The target is a DUF433 domain-containing protein from Bacteroidota.

Target sequence: MVTDYIEQKPGVLGGKAVIKGTRIGVDLILEKIGAGESIEDLLKAYPFLSKEAILACISYGASLVRNEILIDVE

Starting nanobody (VHH), numbered sequentially along the chain: EVQLQASGGGFVQPGGSLRLSCAASGYTSDIGFIGWFRQAPGKEREFVSAIDVDDPSTTYYADSVKGRFTISRDNSKNTVYLQMNSLRAEDTATYYCAPLGLGPAWKYRDSPDYWGQGTQVTVSS

This is the structural model for those sequences.
Amino acid sequence: MVTDYIEQKPGVLGGKAVIKGTRIGVDLILEKIGAGESIEDLLKAYPFLSKEAILACISYGASLVRNEILIDVE
Amino acid sequence: EVQLQASGGGFVQPGGSLRLSCAASGYTSDIGFIGWFRQAPGKEREFVSAIDVDDPSTTYYADSVKGRFTISRDNSKNTVYLQMNSLRAEDTATYYCAPLGLGPAWKYRDSPDYWGQGTQVTVSS
């Protein structure tokens, strides 16, 4: 489950969703994937993370998008 | 420009101990993590341990070294240490330290200067 890998704590990045036990934001992971970084590159950059944690970031984003409507932004 | 220099390697018998040092020159607060890596001849460089620069109690270890190696940091000297105990022949490698993450230094990860010369650890009976 996504909640096994992701947490929000008040003292960490202002309560922003992070990978559990780290200060690495879910938004950072999604931003890098969107910019073309592979899961393999992310694991090389953060060798203490797991593929499951990175996939959980993606699933977390999918759950947020399911409940939101994106509008055109210039 | 961030420069990380690993030192403290040497020859040691199985079961012995060594402490490696990673000293930073030009170190900045945006590095996030500092990691130790090692590379044996003919093998790929592999992760050993990492420490969160802003929270030194947050540490990570490869399974092969858990319980034997301890990473720590001296804030006053801007130095990260790797205490290696119960050394085995399989730990023989060149050890490197490097910044982790996709910060500014990541763009240099393919350069020999990113990894430096490293420090040789040889465990032999």

All structures and binding effects described here are computed predictions, not measurements.

## Step 1: Leu102 and Trp106

Changing leucine 102 to isoleucine and tryptophan 106 to tyrosine, both in the binder's CDR3 loop, leaves the prediction about level with the start. The replacements are conservative, keeping one side chain aliphatic and the other aromatic. Neither design has a reliable placement on the target, so there are no contacts to compare.

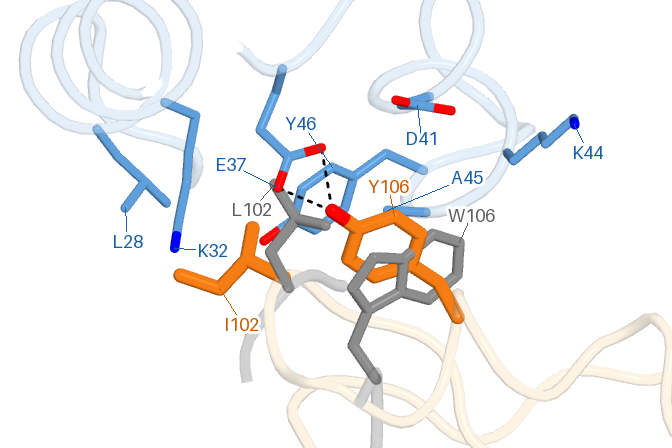
Leucine 102 to isoleucine and tryptophan 106 to tyrosine, with old side chains gray, new ones orange and target residues, including Lys32, Lys44 and Tyr46, blue. Here and below, any dashes link polar atoms that lie close in one sampled model; the text counts only contacts that most of the models share.

## Step 2: Ala50 and Leu102

With alanine 50 to isoleucine in CDR2 and leucine 102 to glutamate, the design comes out behind in the prediction. One replacement adds bulk and the other charge, but the binding position remains uncertain and neither can be singled out.

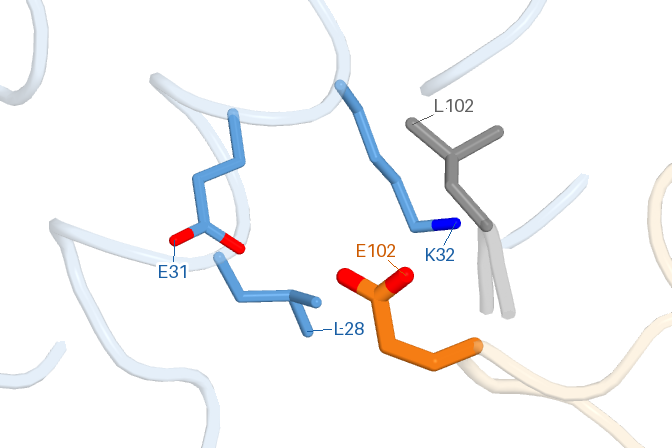
Leucine 102 to glutamate near target Leu28, Glu31 and Lys32, with the old binder laid onto the new pose.

## Step 3: Gly32 and Arg109

Glycine 32 to leucine in CDR1, together with arginine 109 to proline in CDR3, makes little predicted difference. Both restrict backbone freedom, yet the binder still finds no dependable position.

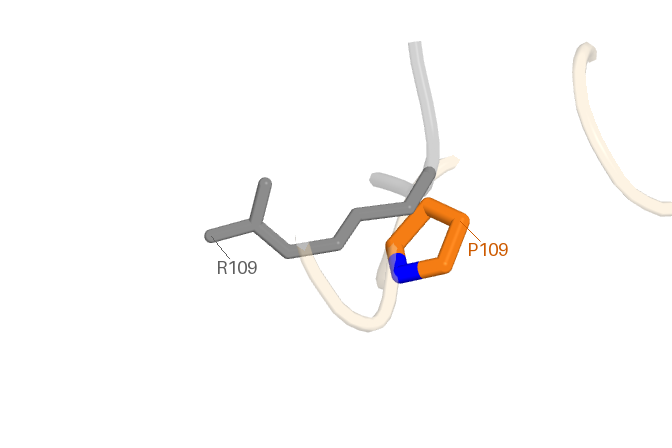
Arginine 109 to proline, with the old binder laid onto the new pose and no target residue close enough to draw.

## Step 4: Phe33 and Trp106

Phenylalanine 33 to methionine in CDR1 and tryptophan 106 to arginine leave the design about as likely to bind, by the model. With no trustworthy complex before or after, this says little about whether the two aromatic rings matter.

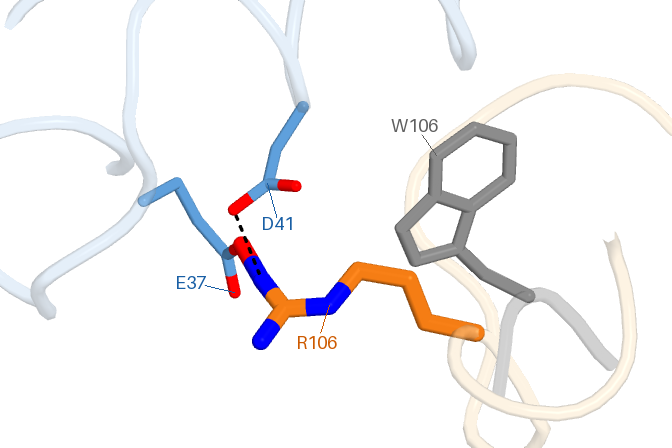
Tryptophan 106 to arginine near target Glu37 and Asp41, with the old binder laid onto the new pose.

## Step 5: Leu100 and Gly101

Changing leucine 100 to valine and glycine 101 to glutamine makes binding less likely, by the model. One CDR3 side chain shortens while its neighbour grows, and there are no reliable contacts to explain the decline.

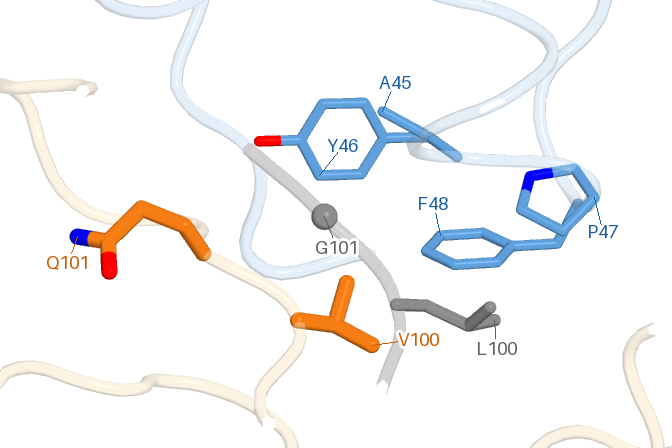
Leucine 100 to valine and glycine 101 to glutamine, beside target Ala45, Tyr46, Pro47 and Phe48.

## Step 6: Leu100

Leucine 100 to alanine, on its own, comes out behind in the prediction. This suggests that leucine's larger nonpolar surface is useful, although its partner cannot yet be identified. The starting sequence remains the best design so far.

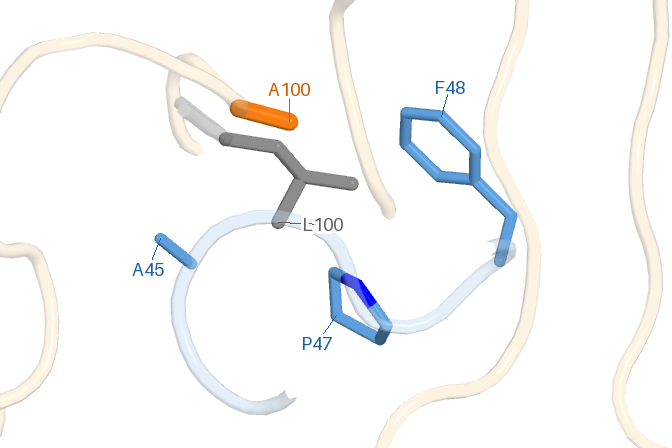
Leucine 100 to alanine, beside target Ala45, Pro47 and Phe48.

## Step 7: Gly32

Glycine 32 to glutamine comes out ahead in the prediction and is carried forward. The binder now takes a credible position, in which Gln32 lies against Tyr46, in a target loop, and hydrogen-bonds to it. Glutamine offers both a carbon chain to rest on the tyrosine and a polar amide, which may help fix the binder in place.

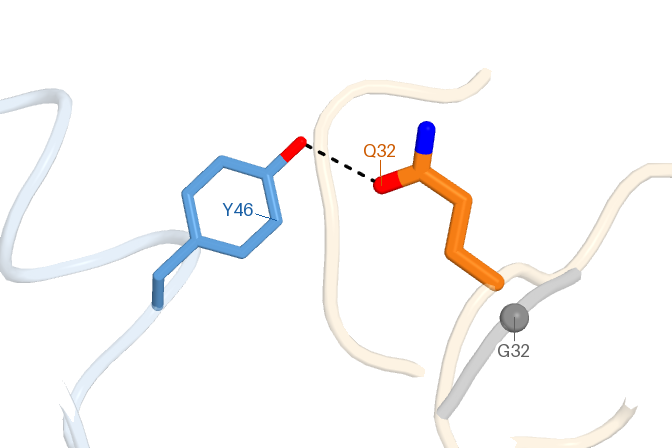
Glycine 32 to glutamine, beside target Tyr46.

## Step 8: Phe33 and Leu100

With phenylalanine 33 to aspartate and leucine 100 to glutamate, the prediction falls far behind the best design so far. Before the change, the binder's Phe33 sits against target Ile24, Tyr46 and Phe48, and its Leu100 against target Pro47. Afterwards no placement is reliable. Burying carboxylates on this largely nonpolar patch would cost them their surrounding water, a plausible explanation, though the two effects cannot be separated.

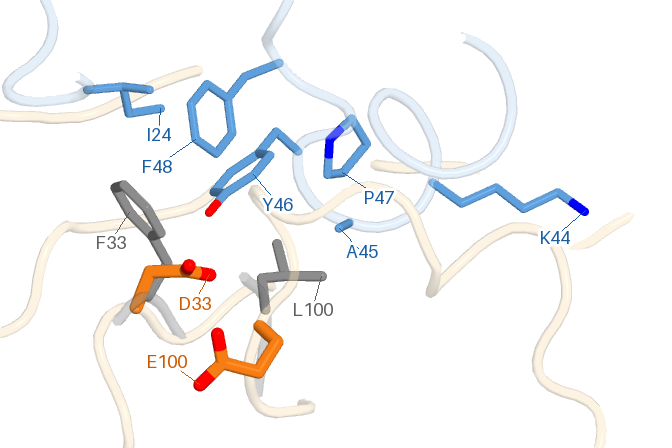
Phenylalanine 33 to aspartate and leucine 100 to glutamate near target Ile24, Tyr46, Pro47 and Phe48, with the variant laid onto the earlier design's pose.

## Step 9: Gly101

Glycine 101 to serine is less likely to bind, by the model. The binder's Gly101 forms a backbone-to-backbone hydrogen bond with Ala45, in a target helix, and with serine the complex becomes uncertain. Such a close approach may leave no room for a side chain.

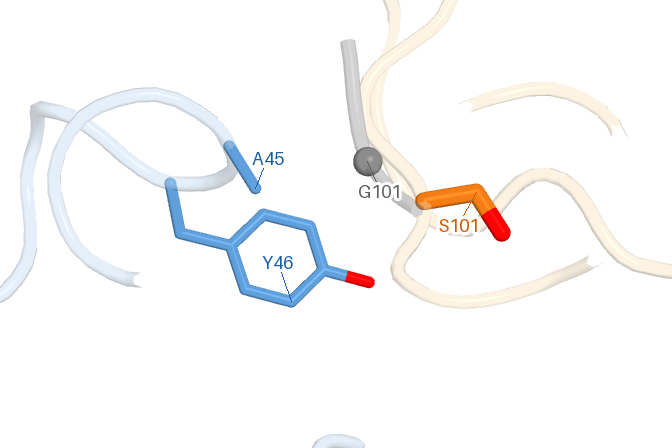
Glycine 101 to serine, beside target Ala45 and Tyr46.

## Step 10: Gln32

Glutamine 32 to leucine comes out behind in the prediction, and the defined binding position is lost. Leucine is similar in size but cannot reproduce glutamine's side-chain hydrogen bond to target Tyr46. Bulk alone seems insufficient, which fits the lack of gain when leucine appears here in step 3.

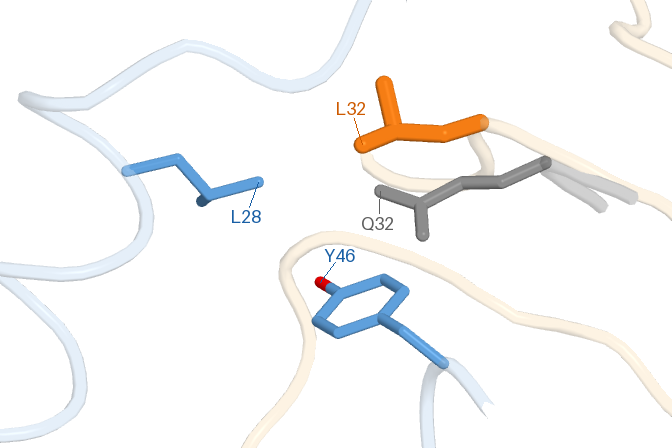
Glutamine 32 to leucine, near target Leu28 and Tyr46.

## Step 11: Leu100 and Trp106

Leucine 100 to phenylalanine, paired with tryptophan 106 to methionine, makes binding less likely, by the model. The original residues touch target Pro47 (Leu100) and target Lys44 and Ala45 (Trp106), whereas the variant has no dependable placement. Both new side chains are hydrophobic, so shape may be the problem at either site or both.

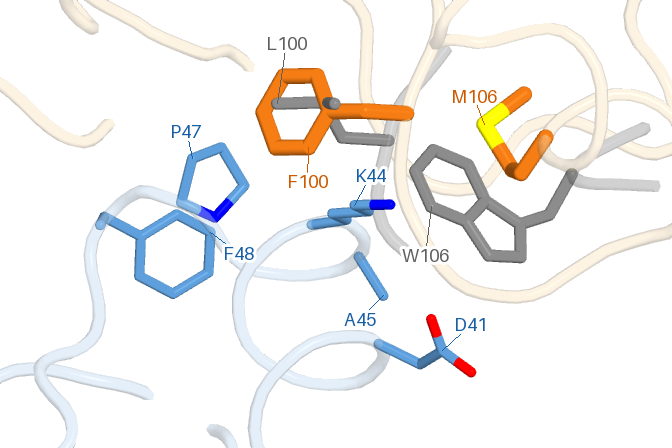
Leucine 100 to phenylalanine and tryptophan 106 to methionine, near target Lys44, Ala45 and Pro47.

## Step 12: Gly101

Glycine 101 to valine falls behind in the prediction. The binder again loses its clear position, so the backbone bond to target Ala45 can no longer be assigned. Valine is nonpolar, which suggests that serine's polarity is not the main problem in step 9.

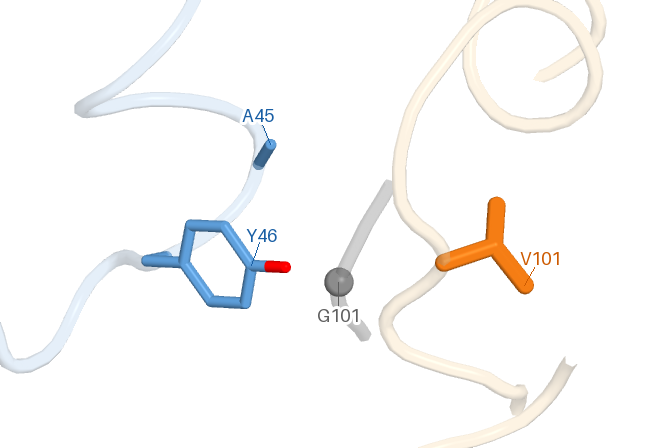
Glycine 101 to valine, beside target Ala45 and Tyr46.

## Step 13: Gly101

Glycine 101 to alanine is also less likely to bind, by the model. A single methyl group is enough to unsettle the complex. Every replacement tried here is consistent with a need for glycine, either to approach target Ala45 closely or to adopt backbone angles that other residues resist.

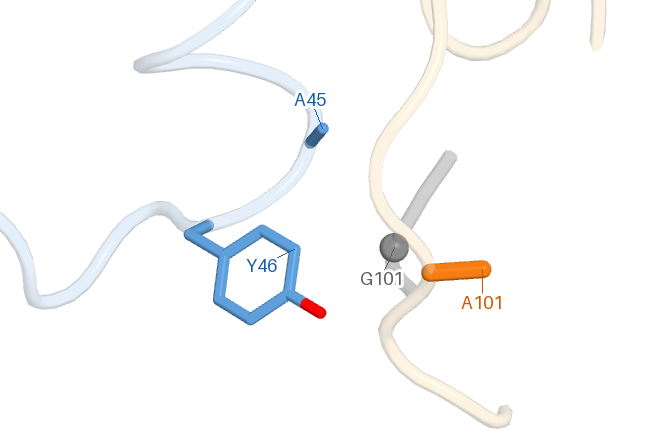
Glycine 101 to alanine, beside target Ala45 and Tyr46.

## Step 14: Asp54 and Leu102

Aspartate 54 to glycine in CDR2 and leucine 102 to phenylalanine together come out ahead in the prediction, and both are kept. Position 54 has no persistent target contact in either form. The binder's Leu102 touches target Lys32, Leu42, Ala45 and Tyr46, with a backbone hydrogen bond to Tyr46. Phe102 loses that bond but keeps those neighbours and reaches target Glu37, while the binder's Trp106 gains contact with target Asp41.

The broader ring may fill this mostly helical site better. However, Gly54 removes a charge and could relax its loop, so neither replacement can take the credit alone.

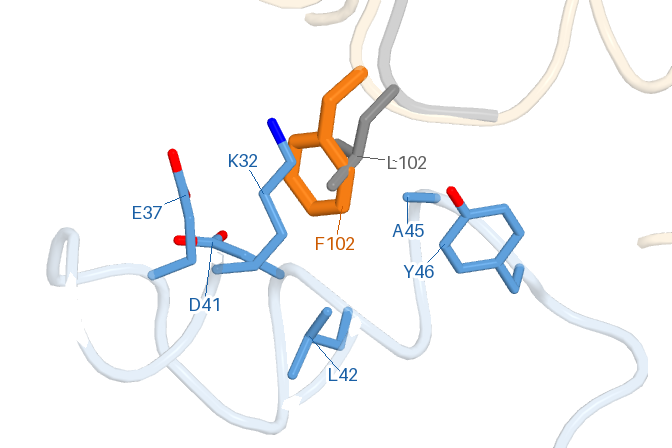
Leucine 102 to phenylalanine, among target Lys32, Glu37, Leu42, Ala45 and Tyr46.

## Step 15: Thr58

Threonine 58 to tyrosine, in CDR2, is far more likely to bind, by the model, and joins the best design so far. Threonine only grazes target Gly21, whereas tyrosine lies along the target loop of Gly21, Thr22 and Arg23. A flat ring suits the exposed backbone at a glycine and the long side chain of an arginine. This added surface probably explains the gain, which comes even though the binder's Trp106 loses its contact with target Asp41.

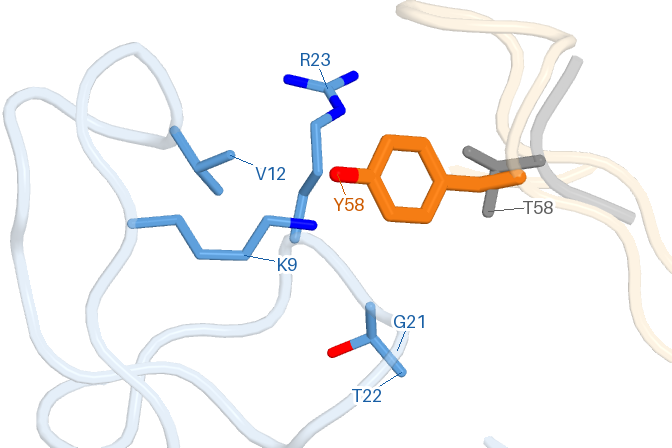
Threonine 58 to tyrosine, beside target Gly21, Thr22 and Arg23.

## Step 16: Phe33

Phenylalanine 33 to isoleucine comes out about even in the prediction and is not carried forward. Isoleucine keeps contact with target Tyr46 and Phe48 but no longer reaches Ile24, and the binder's Tyr60 loses its hydrogen bond to the backbone of target Gly21. Not every lost contact changes the outcome, and a nonpolar side chain without a ring appears adequate here.

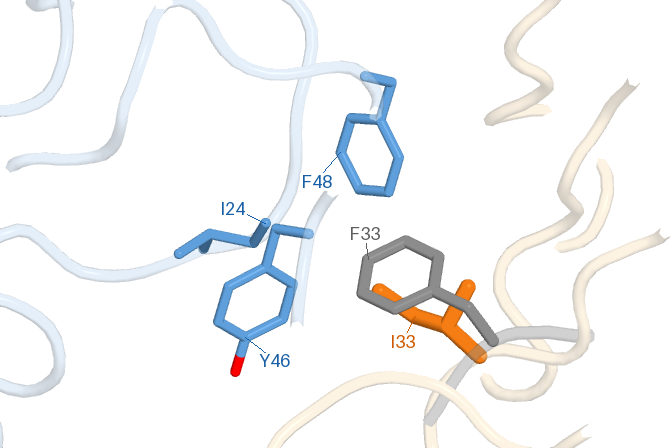
Phenylalanine 33 to isoleucine, beside target Ile24, Tyr46 and Phe48.

## The resulting design

The overall best design comes from step 15 and carries glycine 32 to glutamine, aspartate 54 to glycine, threonine 58 to tyrosine and leucine 102 to phenylalanine. It comes out far ahead of the start in the prediction, although confidence in its interface is only moderate.

Final sequence: EVQLQASGGGFVQPGGSLRLSCAASGYTSDIQFIGWFRQAPGKEREFVSAIDVGDPSYTYYADSVKGRFTISRDNSKNTVYLQMNSLRAEDTATYYCAPLGFGPAWKYRDSPDYWGQGTQVTVSS

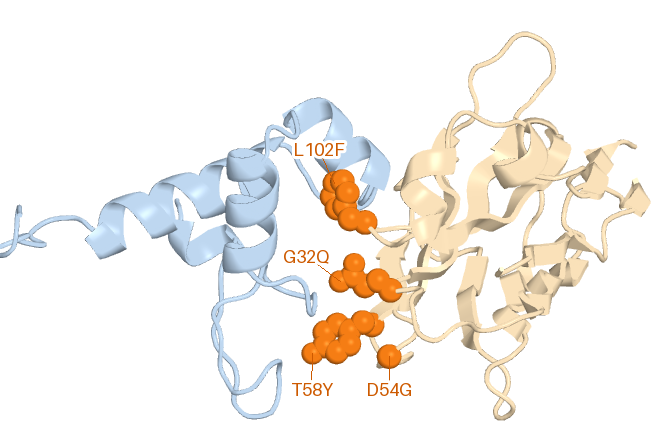
The whole final complex, with the target pale blue, the binder pale orange and the side chains that differ from the start as orange spheres.

## What this target wants from a binder

Against the target's Tyr46, Pro47 and Phe48, the predictions favor nonpolar side chains with a polar partner for the tyrosine. The binder supplies leucine at 100, phenylalanine or isoleucine at 33, and a hydrogen-bonding glutamine at 32. Its Ala50 and framework Phe37 and Phe47 also cover this patch.

Around target Ala45, they favor glycine at binder position 101 for the backbone hydrogen bond, with large hydrophobic side chains nearby. Phe102 and Trp106 fill that role, though neither is tested alone.

Along target Gly21 to Arg23, they strongly favor tyrosine over threonine at binder position 58. The binder's Tyr60 hydrogen-bonds to the backbone of this loop, its Asp52 forms a salt bridge with Arg23, and its Asp55 rests against the same arginine, but these positions are never varied.

The predictions favor avoiding a side chain at binder position 101, leucine in place of Gln32, shrinking Leu100 to alanine and, above all, acidic residues at 33 and 100 together.